# Mutating a minibinder against a Bacteroidota SRPBCC domain-containing protein

The target was an SRPBCC domain-containing protein from Bacteroidota: MQQQDYHCSITAPISAEEAFESIANVPAWWAKHFEGSSTALHDVFTVRFGTTNVTFEITELIPGKRVVWYVTDCYLDFIEDKHEWTGTSVVWEVSADGDSTRIDMTHLGLVPQAECYGQCQAGWDDHIKNSLVKYMTEHAGMPV

The starting binder was: MKVEIKKYGKKIYILLRAEFKNGAIAPLSAKIKKGKGRKPEVQIYPYISREKLENYEELKEAIEELLKLVKENL

The predicted pose of the binder on its target:
């Protein structure tokens, strides 16, 4: 059985600094209901989608290059394993791609065997490939 | 090193935070799922960036503590 963590890659015609700052502005592209702060090492933030919620701690931050969101708690109301994201990490890496910037996101622990995988994969794909891209290029993200 | 253990029925989440020189944290996580009359299932989710490997002894101690905590909660 193949075990691959969720991965998503996008490219945008903006600077690495702008891409990094865009990722950090979580309510602009991902979740309208946002509590806390998501810009500095050790920051804690919570995103909410109705009764579903996820709390993160930033455990690594290299400006313009890498930020890691460690999931410290969650409640995924739409599956039986409500806390399935707990202990996983969302790793964002920003790098040059010619005149553009490449963003790679890996959700370590989000594997095809996870109960939420189909829904979580679709959600990540939509928010990253559509919303974040639109936010970075048009300042018109589509958070939910 | 900061440890948090969260229990939800038959599922136990161990969250161990290994802190390094610059305050960065290596999150070392384990999930234990207990079943009736059978051995528990254990999944370990460490994220260790290349930069954090420079702290080998601290990382080794943290990993040993994670395994000890897993064993204690089986």
């Amino acid at each position: 059985m193949q075990q691959q963590d969720y991965h998503c890659s996008i490219t945008a015609p903006i600077s690495a600094e702008e891409a990094f700052e865009s990722i950090a502005n979580v309510p602009a592209w991902w979740a309208k209901h946002f509590e806390g702060s998501s810009t500095a090492l050790h920051d804690v933030f919570t995103v909410r989608f109705g009764t579903t919620n996820v709390t993160f701690e930033i455990t690594e931050l290299i400006p313009g290059k890498r930020v890691v969101w460690y999931v410290t708690d969650c409640y995924l109301d739409f599956i039986e394993d409500k806390h399935e994201w707990t202990g996983t990490s969302v790793v964002w890496e920003v790098s040059a791609d010619g005149d553009s910037t490449r963003i790679d996101m890996t959700h370590l622990g989000l594997v095809p065997q996870a109960e939420c995988y189909g829904q979580c994969q679709a959600g990540w794909d939509d928010h990253i490939k559509n919303s974040l891209v639109k936010y970075m290029t048009e300042h018109a993200g589509m958070p939910v | 090193m900061k440890v948090e253990i969260k229990k939800y029925g038959k599922k136990i989440y161990i969250l161990l935070r290994a802190e390094f020189k610059n305050g960065a944290i290596a999150p070392l996580s384990a999930k234990i799922k207990k079943g009736k009359g059978r051995k528990p299932e254990v999944q370990i989710y460490p994220y260790i960036s290349r930069e954090k490997l420079e702290n080998y002894e601290e990382l080794k101690e943290a990993i040993e503590e994670l395994l000890k905590l897993v064993k204690e909660n089986l």

All structures and binding outcomes here were predicted by computation, and none was measured in an assay.

## Tyr8 to Arg, Pro27 to Tyr

This pair of mutations scored far below the starting binder. Originally, binder Tyr8 hydrogen-bonded to target Asp73 and lay against His83, while binder Pro27 rested on target Thr59 and Tyr70. The mutant could not be placed reliably on the target, so neither mutation could be singled out.

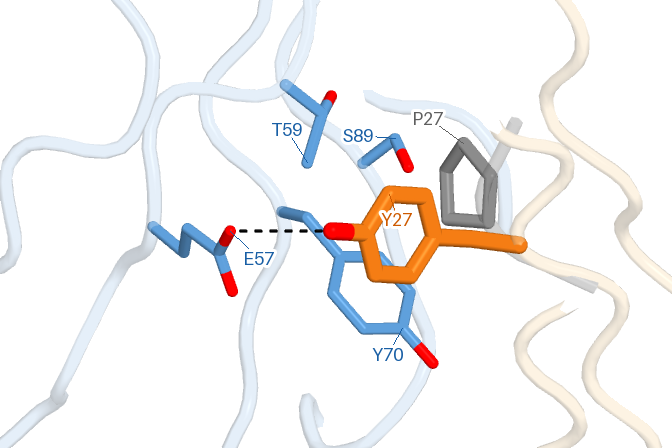
Binder Pro27 to Tyr near target Thr59 and Tyr70, with the old side chain gray, the new one orange and target residues blue. The close-ups each come from a single predicted structure, whose polar contacts are dashed; some don't hold up in repeat predictions, and the text doesn't count them.

## Arg17 to Lys

Arg17 to Lys was predicted to be tolerated, scoring about level with the start, which remained the running best. On the binder's second strand, either side chain formed a salt bridge with target Glu57 and touched Tyr70, suggesting that either positive residue would serve.

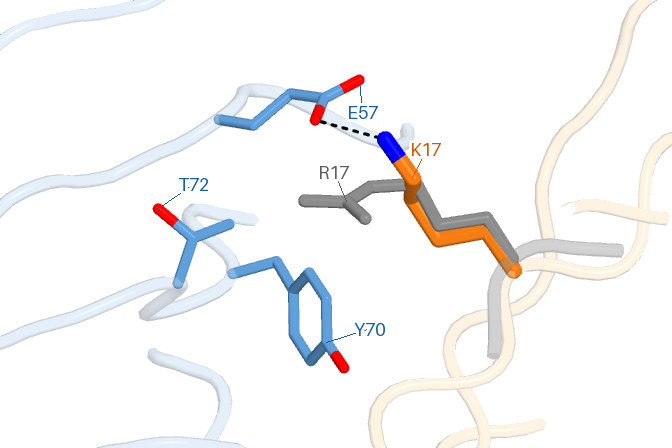
Binder Arg17 to Lys beside target Glu57 and Tyr70.

## Tyr8 to Arg, Asn22 to Asp, Pro27 to Arg, Glu41 to Phe

Together, these mutations were predicted to be severely damaging, and no dependable binding arrangement emerged. Binder Asn22 and Glu41 had made no consistent target contact, so suspicion fell on interface positions 8 and 27, though neither was isolated.

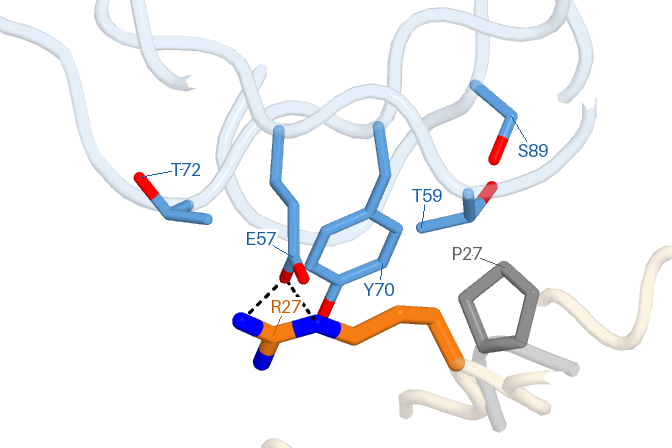
Binder Pro27 to Arg near target Glu57, Thr59 and Tyr70.

## Tyr13 to His

With Tyr13 to His, the design was predicted to bind worse than the running best. From the binder's second strand, tyrosine had hydrogen-bonded to target Asp81 and the His83 backbone. Histidine still lay against target His83 and Thr86 but lost those bonds, probably for lack of reach. Binder Lys31 also traded its salt bridge with target Asp81 for hydrogen bonds to the Glu84 and Thr86 backbone.

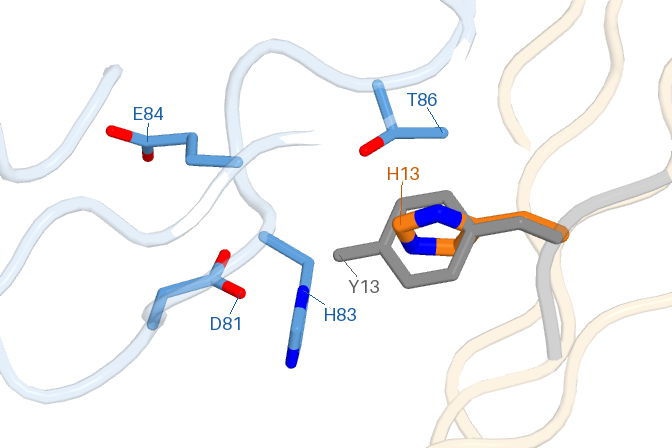
Binder Tyr13 to His beside target Asp81, His83 and Thr86.

## Tyr13 to Met, Glu51 to Ala

This design scored far below the running best and gave no trustworthy complex. Methionine lacked the hydroxyl of binder Tyr13, while alanine in the first helix could not replace binder Glu51's salt bridge with target Arg66. Either loss may have contributed.

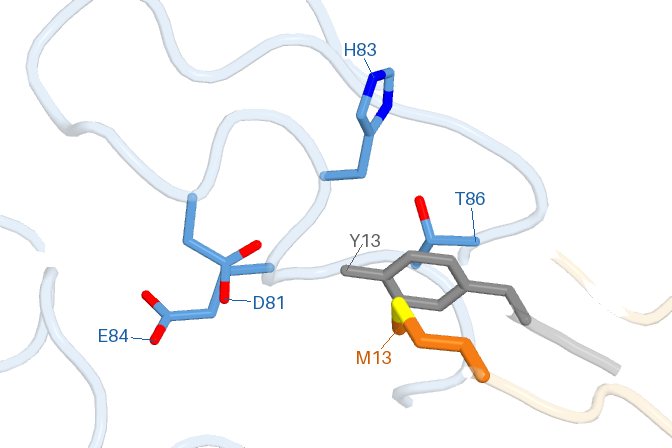
Binder Tyr13 to Met near target Asp81, His83 and Thr86.

## Lys11 to Arg, Tyr13 to His, Glu51 to Gln, Lys52 to Arg

The modelled interaction got weaker with this combination. Binder Arg11 and Arg52 preserved the salt bridges to target Asp81 and Glu60, respectively. However, binder His13 again lacked tyrosine's hydrogen bonds, and Gln51 lost the link to target Arg66. Histidine's earlier result made it a plausible contributor.

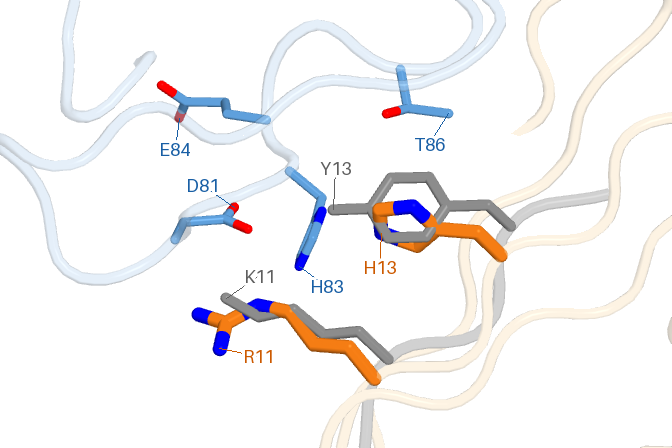
Binder Tyr13 to His and Lys11 to Arg around target Asp81 and His83.

## Tyr8 to Phe, Ile25 to Phe

Predicted binding stayed about the same with these mutations, and they were not carried forward. Binder Phe8 kept its contact with target His83 without bonding to Asp73. On the binder's third strand, Phe25 touched target His42, Glu57 and Thr59, but Ile25's backbone hydrogen bond to Thr59 disappeared. The mutations could have been individually neutral or could have offset each other.

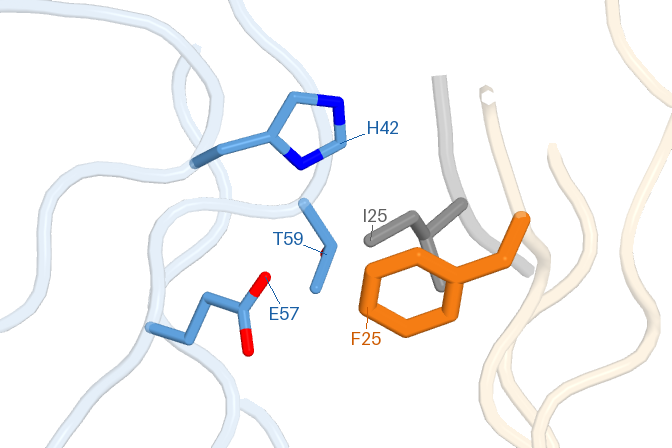
Binder Ile25 to Phe beside target His42, Glu57 and Thr59.

## Lys52 to Leu

Lys52 to Leu was predicted to be advantageous and became the running best. The lysine, in the binder's first helix, had formed a salt bridge with target Glu60, whereas leucine made no lasting target contact. Elsewhere, binder Tyr47 gained a hydrogen bond to target Glu60 and binder Arg17 gained one to target His42, while binder Tyr8 lost its bond to target Asp73. Removing lysine may have freed Glu60 for a more useful partner.

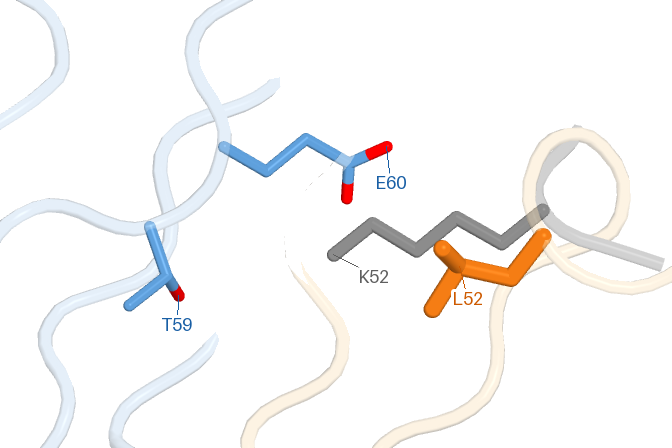
Binder Lys52 to Leu near target Thr59 and Glu60.

## Lys6 to Arg, Glu51 to Met

Added to the Leu52 design, this pair was expected to hurt binding. Binder Arg6 reproduced lysine's bonds to target Asp73 and the Thr72 backbone. Binder Met51 removed a like-charge pairing with target Glu60 but sacrificed the salt bridge to Arg66, perhaps a poor trade. Binder Ser29 also lost its hydrogen bond to target Tyr70.

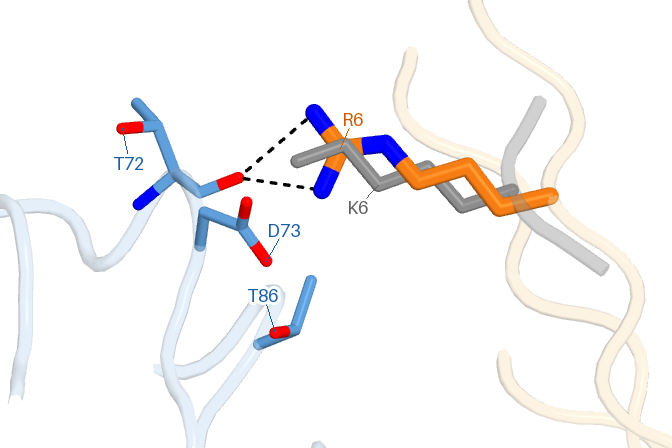
Binder Lys6 to Arg beside target Thr72 and Asp73.

## Tyr8 to Pro

Tyr8 to Pro scored below the running best. Both residues touched target His83, so the contacts did not explain the drop. Proline, which lacks a backbone amide hydrogen, may have unsettled the binder's first strand.

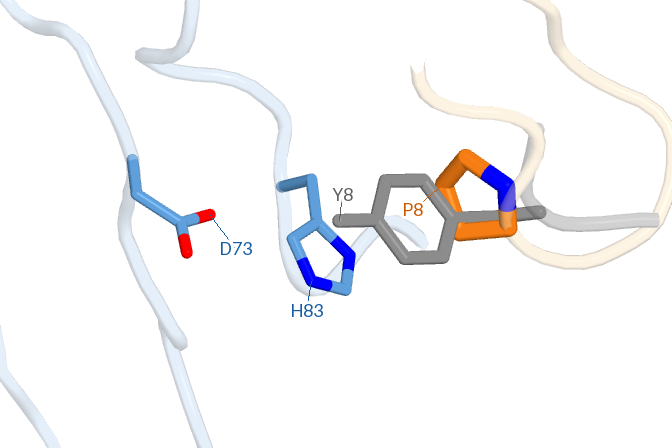
Binder Tyr8 to Pro near target Asp73 and His83.

## Tyr8 to Ala, Tyr13 to Leu, Ile25 to Phe, Leu28 to Gln

This design was predicted to bind far worse, and its position on the target was uncertain. It removed the binder rings at 8 and 13 that had rested on target His83, along with Tyr13's hydrogen-bonding hydroxyl. That seemed a likelier cause than binder Phe25, tolerated in an earlier pair, although Gln28 could also have disturbed the binder's fold.

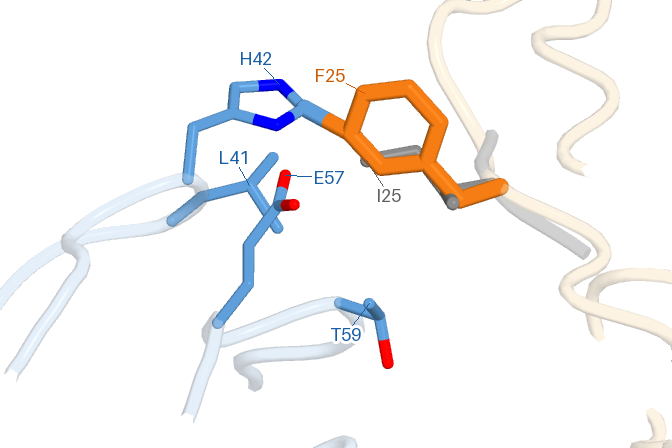
Binder Ile25 to Phe near target Leu41, His42 and Thr59.

## Leu15 to Tyr

On its own, Leu15 to Tyr was predicted to be highly damaging. The leucine had extended from the binder's second strand onto target Thr72 and Thr86. No reliable complex was found with tyrosine, whose larger ring may not have fitted between the two proteins.

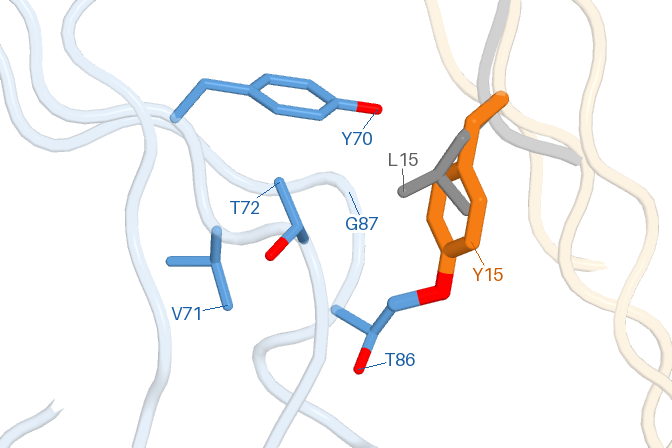
Binder Leu15 to Tyr among target Tyr70, Thr72 and Thr86.

## Lys11 to His, Leu28 to Trp, Ser29 to Ile, Lys31 to Arg

These mutations made the modelled interaction much weaker. Binder His11 and Arg31 lacked the lysines' salt bridges to target Asp81, and binder Ile29 could not make serine's hydrogen bonds to target Tyr70 and the Gly87 backbone. Binder Trp28 found no stable partner. The whole binder shifted, taking its Leu15 off target Thr72 and Thr86, so the blame could not be divided.

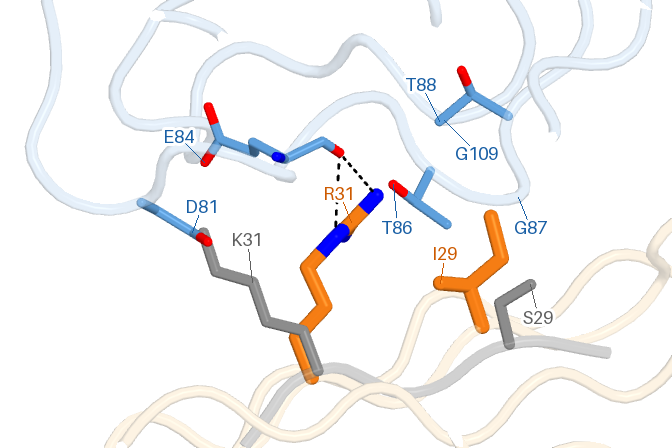
Binder Ser29 to Ile and Lys31 to Arg near target Asp81, Glu84 and Gly87, with the old binder superimposed on the new placement.

## Lys11 to Arg, Pro27 to Ala

This pair scored above the running best, and both mutations were carried forward with Leu52. Binder Arg11 kept the salt bridge to target Asp81, and binder Ala27 kept proline's contacts with target Thr59 and Tyr70. The neighboring backbone at binder Leu28 gained a hydrogen bond to target Tyr70. Replacing proline may have relaxed the third strand, but neither mutation was tried alone.

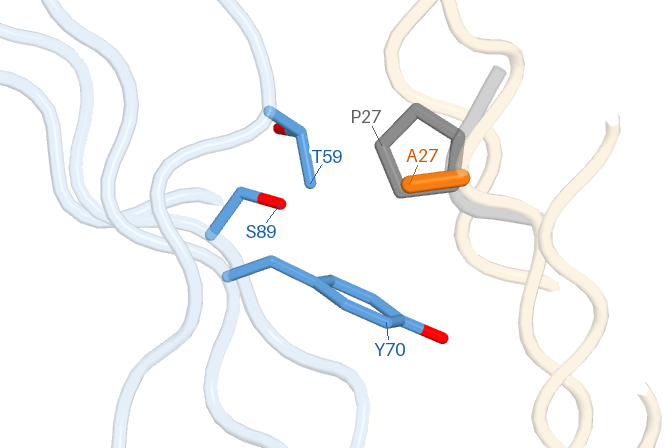
Binder Pro27 to Ala beside target Thr59 and Tyr70.

## Lys10 to Asn, Arg17 to Lys, Tyr45 to Phe, Pro46 to Ala

The modelled interaction got stronger with this set, which became part of the running best. On the binder's fourth strand, Phe45 reached target Gly87 as well as Gly109, which tyrosine had already touched. In the following binder loop, Ala46 only grazed target Leu108, but binder Tyr47 gained a hydrogen bond to target Arg66. Binder Asn10 made no steady contact and Lys17 had been neutral earlier, pointing tentatively to positions 45 and 46.

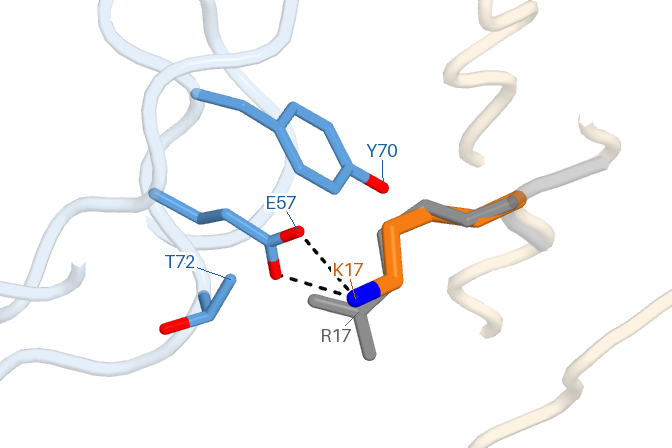
Binder Arg17 to Lys near target Glu57, Tyr70 and Thr72.

## Arg11 to Ala, Ile25 to Pro, Phe45 to Tyr, Tyr47 to Val

This combination was expected to hurt binding badly. Binder Ala11 lost the salt bridge to target Asp81, and binder Pro25 left target Leu41, His42 and Thr59 for Glu60. Binder Tyr45 no longer reached target Gly87. Binder Val47 retained only target Val68, giving up tyrosine's contacts with Val91 and Leu108 and its hydrogen bonds to Glu60 and Arg66. The losses probably added up.

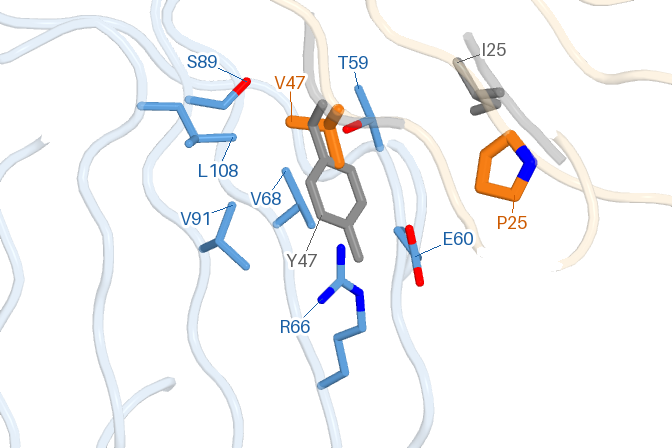
Binder Tyr47 to Val and Ile25 to Pro with target Thr59, Glu60, Arg66, Val68, Val91 and Leu108.

## Ser29 to Arg

Ser29 to Arg scored far below the running best. On the binder's third strand, serine had hydrogen-bonded to target Tyr70 and the Gly87 backbone, whereas arginine bonded to the target backbone at Glu84 and Thr86. Binder Leu15 lost contact with target Tyr70 and Thr72, and binder Tyr13 with target Thr86. The long side chain apparently made its new bonds at the expense of nearby packing.

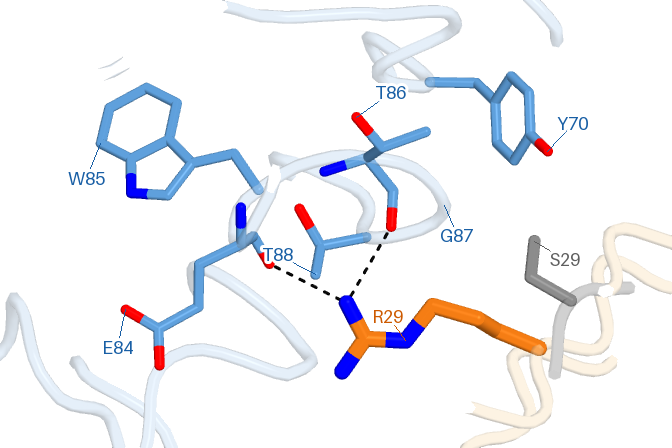
Binder Ser29 to Arg among target Tyr70, Glu84, Thr86 and Gly87.

## The final design

The best design overall scored far above the start and carried Lys10 to Asn, Lys11 to Arg, Arg17 to Lys, Pro27 to Ala, Tyr45 to Phe, Pro46 to Ala and Lys52 to Leu. Its interface was predicted with confidence.

Its sequence was: MKVEIKKYGNRIYILLKAEFKNGAIAALSAKIKKGKGRKPEVQIFAYISRELLENYEELKEAIEELLKLVKENL

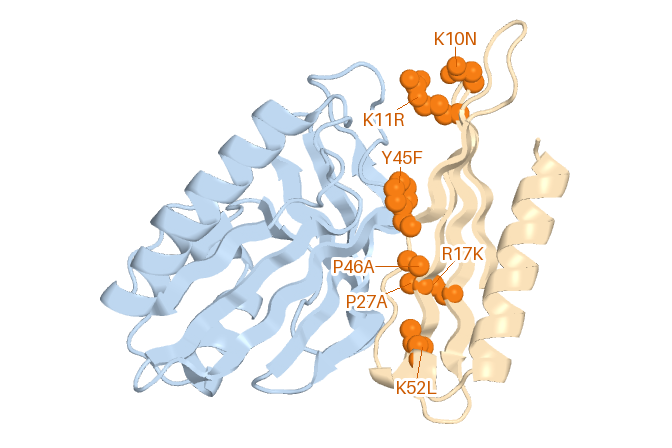
The final complex, with the target pale blue, the binder pale orange and side chains that differ from the start as orange spheres.

## What this target wants from a binder

Single mutations gave the clearest evidence. The predictions favored binder Tyr13 for hydrogen bonding to target Asp81 and His83, a medium-sized aliphatic Leu15 against target Tyr70, Thr72 and Thr86, and a small, polar Ser29 beside target Tyr70 and Gly87.

Around that center, the favored designs placed positive binder residues at 6, 11, 17 and 31, facing target Asp73, Asp81, Glu57 and Asp81, respectively. Binder Tyr47 covered target Val68, Val91 and Leu108 while bonding to Glu60 and Arg66, and leucine was preferred to lysine at binder position 52. Combined mutations gave less certain support, on the binder, for a ring at 8, a bulky hydrophobic residue at 25, alanine at 27 and 46, phenylalanine at 45 and glutamate at 51.

The predictions disfavored larger side chains at binder positions 15 and 29, and possibly 27, as well as proline at 8 and every design that replaced Tyr13.